Designing a nanobody against an ester cyclase

The target is an ester cyclase from Alphaproteobacteria, possibly one domain of a larger protein. The binder is a 116-residue nanobody. Every structure and outcome here is a computer prediction, untested by experiment.

Target sequence: MTHDNSETLRRFIETVWNRGDLSNLGDFVGESYEIRHDPGDPWDGKTLTREGFAERVRVSRAPCPDQAFASVDMFDGGDRIAMTWTWRATHLGEIAGFAPTGKTIKMSGATVYFFKDGKICGHWQIADRLSVFRQLSASG

Starting nanobody: EVQLVESGGGLVQAGGSLRLFCAASGFTLSNYDIAWLRQAPGKRREWVALILHSGSTLYADSVKDRFTISRDNAKNTVSLQMNSLKPEDTAIYFCARISITYKTLWGQGTQVTVSS

Folding the sequences together gives this model.
Amino acid sequence: MTHDNSETLRRFIETVWNRGDLSNLGDFVGESYEIRHDPGDPWDGKTLTREGFAERVRVSRAPCPDQAFASVDMFDGGDRIAMTWTWRATHLGEIAGFAPTGKTIKMSGATVYFFKDGKICGHWQIADRLSVFRQLSASG
Amino acid sequence: EVQLVESGGGLVQAGGSLRLFCAASGFTLSNYDIAWLRQAPGKRREWVALILHSGSTLYADSVKDRFTISRDNAKNTVSLQMNSLKPEDTAIYFCARISITYKTLWGQGTQVTVSS
């Protein structure tokens, strides 16, 4: 049996993050998910169950159901895939204490995804969340 | 179990100073981004100051150069030094553990009243 980890990652980003479809999360994410590095994320340094990862997705998407990641570059190293990306959303729910503004918010970042047996089992990420905060604070 | 408790509010004359404190229990403050927000009567809650887990700070334009946010990791507290206070600074001030990716944890708030 062969695994195309880059294809799995592309489908994961689109299905899970961009569409919010968690119905087949086990097709993408292993039994556990290690957040090895993600400064500013409440789960930084922790390992989540698949169910815990699903909750993280749901909570993160709730104020911005139209949020979308777009891959800029992807570097396939087999069991580690580095991806640079942009992200955009409409501010439709409370984020970081800011009431919804209806404005477009954007950030960018880079993530290394770790794979085991054809499934994602963790990440190392830098996401420019300060830029989102600055955008929200300028409008508020 | 987890909570934030603000203190240090009160009545102060315009031009005066006040220091607010935010104490955390049930979690380590330095692992999170912490903000002060404020809400004047009949107005929307607005952002005042932010200290990131990294120690970097950010301020709303209306308070820049007058307010200083700082963190005391040994006491697990964040404070807001407020100088050159104006009547328009009158509000309930809230400490909050904020996240772009997780729910905000709010304190109860502490009243600051600046008289002319």

The site includes a target loop running from P39 to D44, another from E94 to F98, and helical stretches around V59 and from R129 to S137. Numbering is sequential along each chain and follows no antibody scheme. Edits always name nanobody residues, in the framework or the three binding loops, CDR1 to CDR3. Each candidate is made from the best design so far, initially the starting nanobody, and compared with it.

1. Q: What does L50D+Y102R do? A: Predicted binding is much weaker, and neither edit is kept. L50 in CDR2 rests against target F133, and Y102 in CDR3 against target P42 and W43. Putting charges beside these nonpolar surfaces may be costly, but the candidate cannot be placed reliably, and neither edit can be blamed individually.

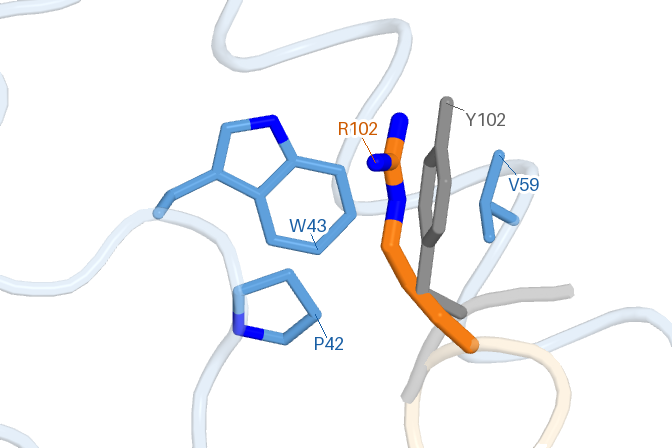
Y102R near target P42, W43 and V59, with the old side chain gray, the new one orange and target residues blue. Each close-up shows one of several predicted models, with close polar atoms joined by dashes; the text counts only contacts that most of the models share.

2. Q: How does I98V+I100V fare in CDR3? A: The modelled interface improves, making this the best design so far. V98 retains the isoleucine's contacts with target A96 and F133. V100 keeps target R129 and V132 and trades I95 for F133. Elsewhere, binder L58 gains target L130 and binder Y102 gains target V59, while framework W47 loses target F133. The smaller, still hydrophobic side chains may let the nanobody settle differently.

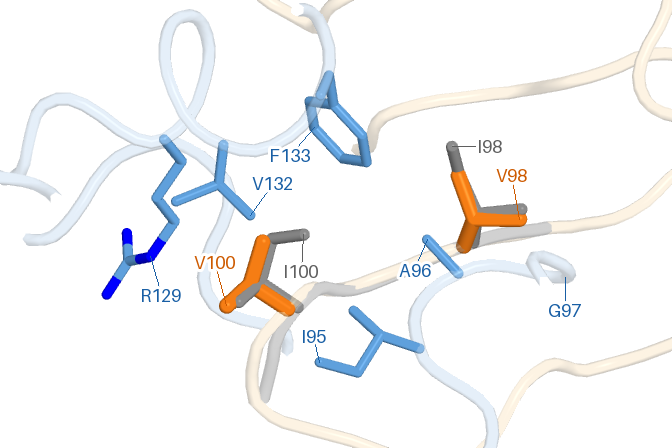
I98V+I100V with target I95, A96, R129, V132 and F133.

3. Q: What follows from S99T+Y102W? A: The modelled interface deteriorates sharply, so the pair is dropped. Both CDR3 residues originally touch target P42, with Y102 also reaching target W43 and V59. Enlarging both could crowd this patch, though no dependable pose emerges to show it.

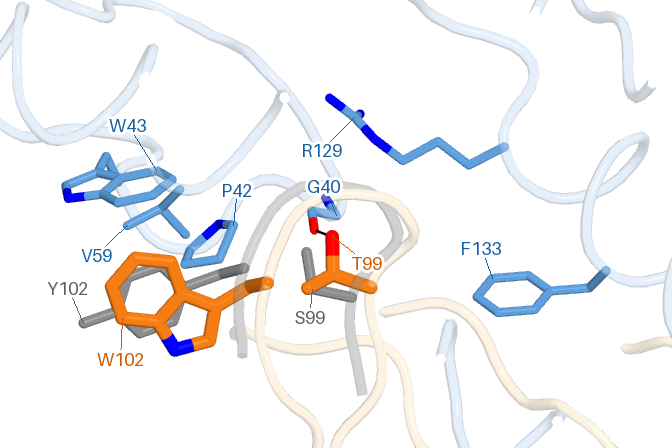
S99T+Y102W beside target P42, W43 and V59.

4. Q: What about L58N+S99R? A: Predicted binding is far weaker, and both edits are discarded. In CDR2, a polar amide replaces the leucine lying across target L130, F133 and R134. In CDR3, a long, charged arginine replaces the serine beside target P42. Either could be a poor fit, and the new contacts are too uncertain to read.

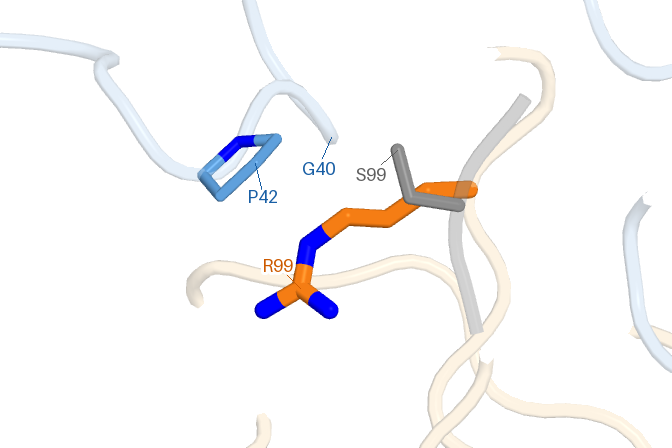
S99R near target G40 and P42.

5. Q: How does Y32L+S99K compare? A: The candidate is set aside, with much weaker predicted binding. In CDR1, Y32 leans on target P42, whereas leucine only grazes that loop. K99 keeps target P42 and forms a salt bridge with target D41, but also approaches the positive target residues R56 and R129. Repulsion may offset the attraction. Other contacts shift too, including the loss of binder H53's hydrogen bond to the backbone of target G40.

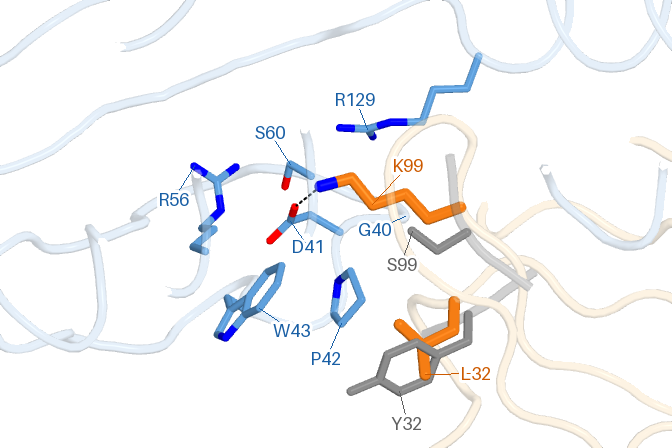
Y32L+S99K among target D41, P42, R56 and R129.

6. Q: What is the effect of L50M+Y102S? A: Predicted binding is stronger, and both edits carry forward. Flexible, nonpolar M50 keeps target F133 and also reaches target F98. S102 still touches target P42 and W43 but gives up V59. Binder H53 loses its hydrogen bond to target G40, and binder V98 its contact with target F133. Methionine's reach or serine's small size could explain the gain.

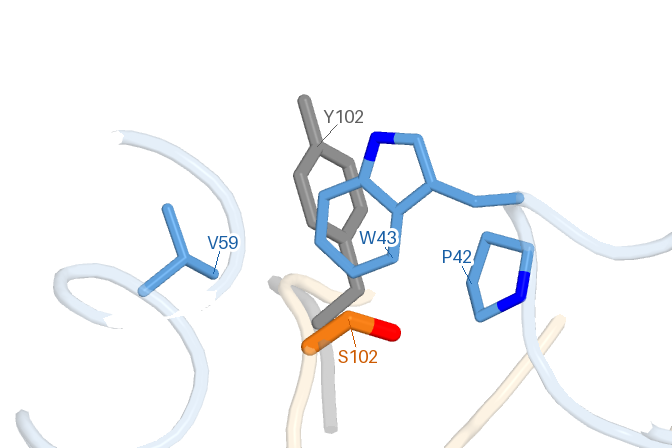
Y102S with target P42, W43 and V59.

7. Q: What happens with L58D in CDR2? A: The modelled interface deteriorates greatly, and leucine stays. Aspartate makes a salt bridge with target R134 but loses leucine's contacts with target L130 and F133. Binder L52 also loses target F133, and binder H53 loses target G40. An exposed charge pair seems a poor substitute for covering this hydrophobic helix face.

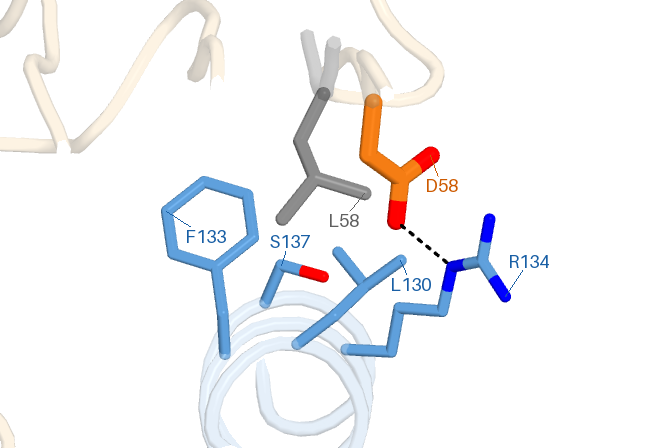
L58D alongside target L130, F133 and R134.

8. Q: What does M50V change? A: Predicted binding is weaker, so methionine remains. Valine makes no lasting target contact, losing both F98 and F133. It is probably too short to reach those rings from CDR2. CDR3 gains contacts with target I95, A96 and F133, which apparently do not compensate.

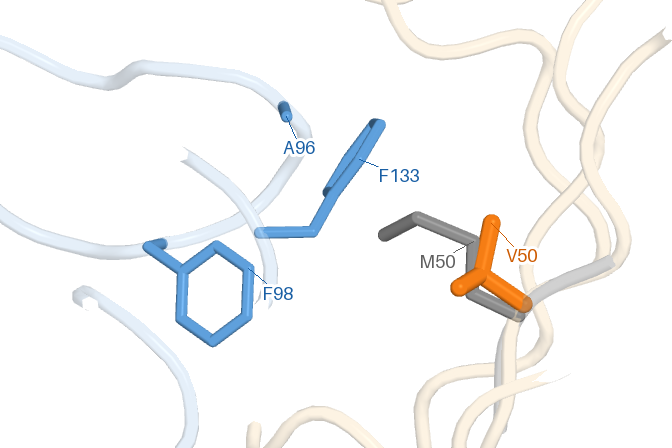
M50V near target A96, F98 and F133.

9. Q: How does H53E fare in CDR2? A: Predicted binding becomes much weaker, and the edit is dropped. Histidine lies against target P39 and G40, which glutamate hardly reaches. A flat ring probably covers this turn better than a flexible acid, which may also be repelled by target D41 and D44 in the same loop.

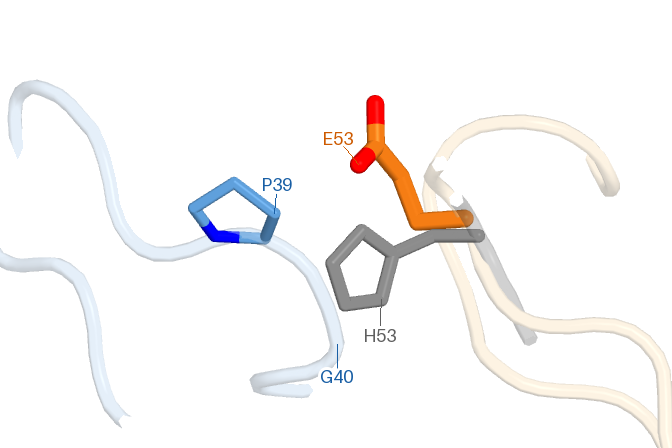
H53E beside target P39 and G40.

10. Q: What comes of L58Y? A: The modelled interface deteriorates severely, leaving leucine in place. The candidate has no trustworthy pose. Tyrosine offers a broad nonpolar surface, but its rigid ring and hydroxyl may not fit where leucine meets target L130, F133 and R134.

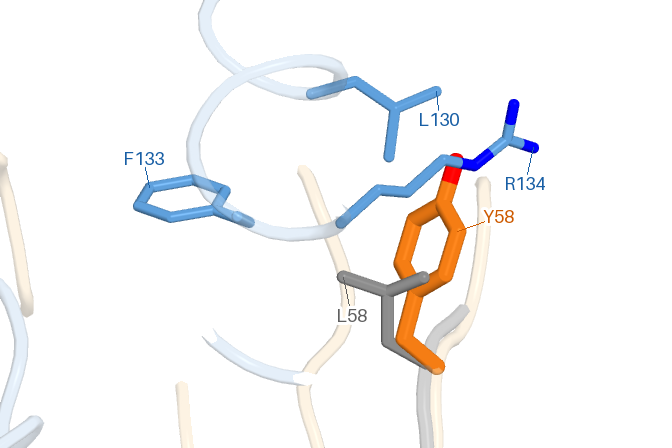
L58Y laid onto the earlier design's pose, with target L130, F133 and R134.

11. Q: What does L52T+K103P do? A: The modelled interface improves, and this becomes the best design so far. In CDR2, T52 keeps target F133 but loses L130. In CDR3, proline sits against target V59, which lysine only brushes. Proline may supply a compact nonpolar contact and stiffen the loop, although its contribution cannot be separated from threonine's.

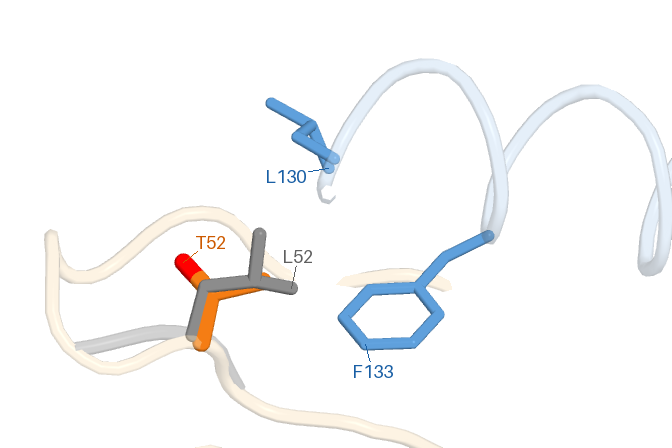
L52T near target L130 and F133.

12. Q: How does Y32S+D33T compare in CDR1? A: Predicted binding is about the same, and the pair is not adopted. Serine gives up tyrosine's contacts with target D41 and P42, while threonine touches target F133 as aspartate does. Framework W106 gains target G97. The tyrosine ring may be dispensable, or the two edits may offset each other.

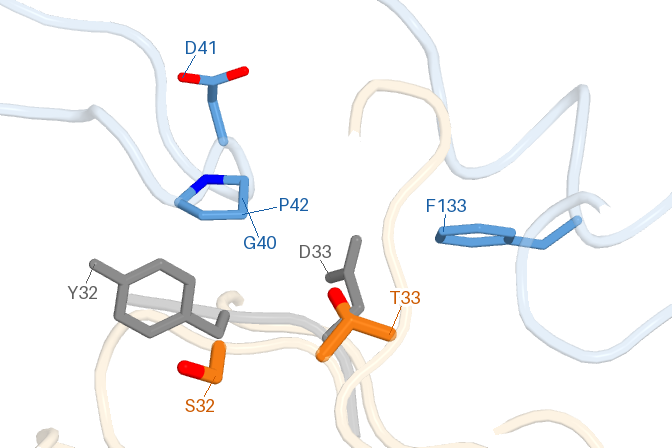
Y32S+D33T with target D41, P42 and F133.

13. Q: What follows from D33N+L58H? A: Neither edit survives, as predicted binding is far weaker. D33 in CDR1 and L58 in CDR2 both touch target F133, and L58 also meets target R134. No reliable placement is found for the candidate. The other substitutions at 58 make histidine a suspect, but removing the charge at 33 could also matter.

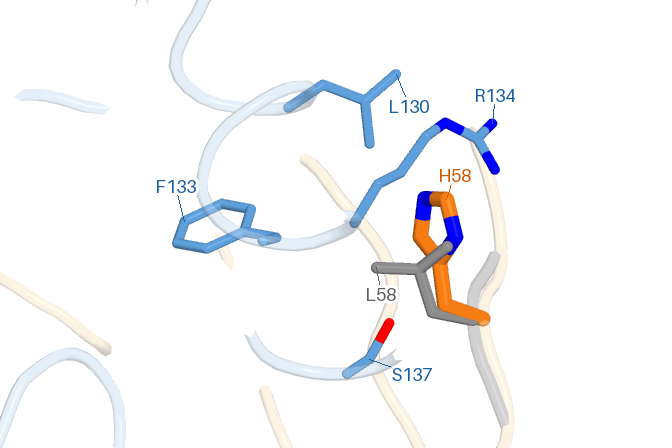
L58H laid onto the earlier design's pose, near target L130, F133 and R134.

14. Q: What does S99T do alone? A: The modelled interface deteriorates, so serine is retained. Threonine keeps target P42 and adds a hydrogen bond to the backbone of target G40. However, binder T101 loses its hydrogen bond to target D41 while gaining a packing contact with target S60. Even one extra methyl group may nudge CDR3 out of position.

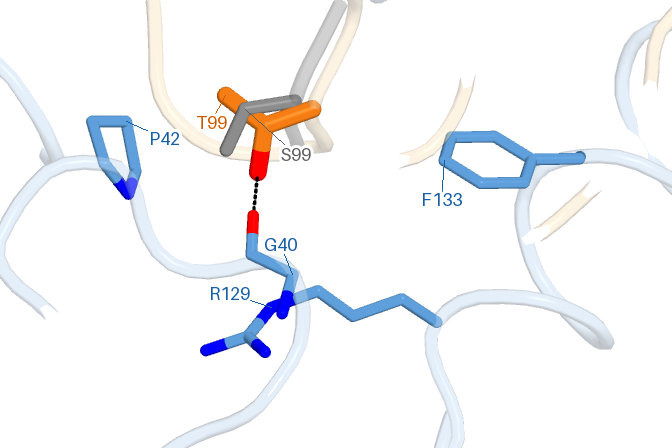
S99T beside target G40 and P42.

15. Q: What is the effect of Y32V in CDR1? A: Predicted binding is stronger, and valine joins the best design so far. It has no persistent target contact, giving up tyrosine's D41 and P42, while framework W106 gains target G97. Y32S+D33T shows the same exchange without a benefit, so these contacts do not explain the result.

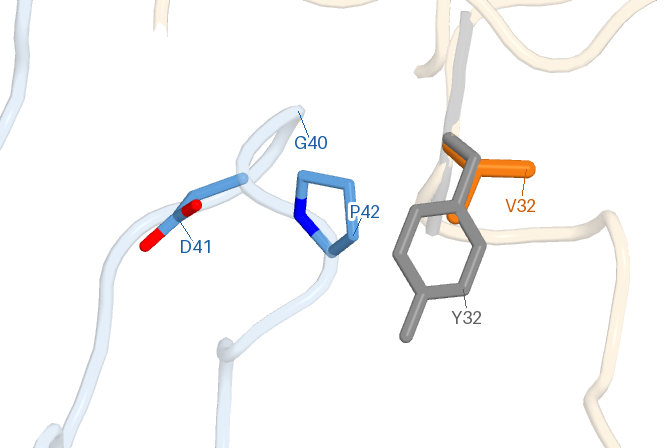
Y32V near target G40, D41 and P42.

16. Q: How does N31L+R97W fare? A: The modelled interface is about as good as before, and the pair is left out. In CDR1, N31 touches target P39 and hydrogen-bonds to target D44 and, backbone to backbone, G40. Leucine merely skims target G40. In CDR3, tryptophan meets target P42 as arginine does. The contacts leave unclear why the lost bonds cost so little.

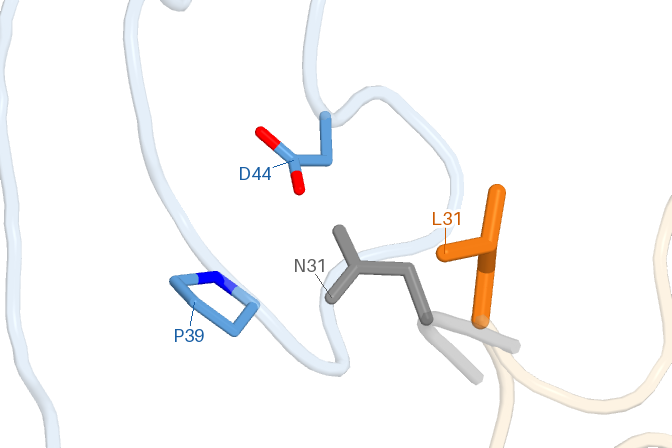
N31L with target P39 and D44.

17. Q: And N31D? A: Predicted binding is essentially unchanged, so asparagine stays. Aspartate preserves the backbone bond to target G40 but loses target P39 and the bond to D44, for which it lacks asparagine's amide donor. Those side-chain contacts appear to contribute little.

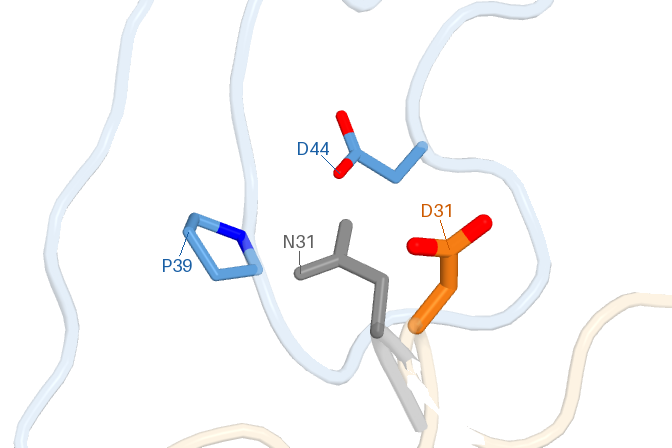
N31D with target P39 and D44.

18. Q: What does L29I+H53Y change? A: The modelled interface holds about level, and neither edit is adopted. Position 29 in CDR1 has no regular target contact with either side chain. In CDR2, tyrosine covers target P39 and G40 as histidine does, suggesting that either ring suits this turn.

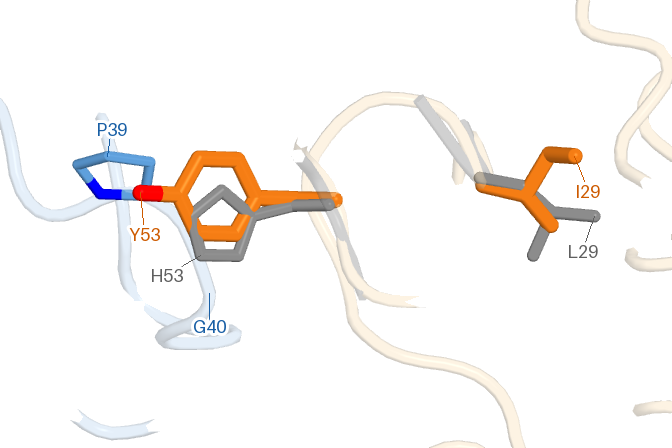
L29I+H53Y near target P39 and G40.

The best design overall is candidate 15, carrying Y32V+L50M+L52T+I98V+I100V+Y102S+K103P. Its predicted binding is much stronger than the starting nanobody's, and its interface is modelled with confidence.

Final nanobody: EVQLVESGGGLVQAGGSLRLFCAASGFTLSNVDIAWLRQAPGKRREWVAMITHSGSTLYADSVKDRFTISRDNAKNTVSLQMNSLKPEDTAIYFCARVSVTSPTLWGQGTQVTVSS

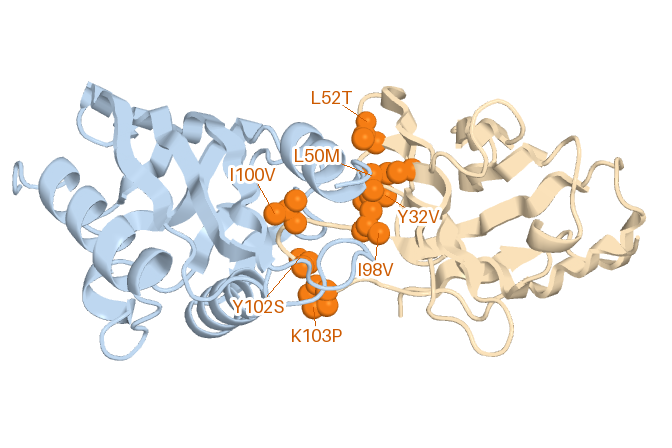
The whole final complex, with the target pale blue, the binder pale orange and side chains that differ from the start as orange spheres.

The predictions favor nonpolar side chains of the right size around target F133. Binder 58 does best as leucine, spanning target L130, F133 and R134. Binder 50 needs reach, with methionine preferred to valine. Valines at binder 98 and 100, introduced together, meet target A96 and the helix around V132. Framework L37, W47 and W106, never edited, cover target G97 and F98.

Along the target's P39 to D44 loop, the predictions favor a ring at binder 53 and serine at 99. Serine at 102 and proline at 103, the latter against target V59, each belong to a beneficial pair. Binder T101, also unedited, hydrogen-bonds to target D41 and S60. Valine is favored at binder 32 despite making no steady contact, and 31 appears tolerant.

The predictions argue against acids at binder 53 or 58, polar or aromatic replacements for L58, and larger residues at 99. Charges at binder 50 or 102, and tryptophan at 102, are also suspect, though tried only in pairs. A new salt bridge or hydrogen bond is no assurance of stronger predicted binding when it disturbs the surrounding fit.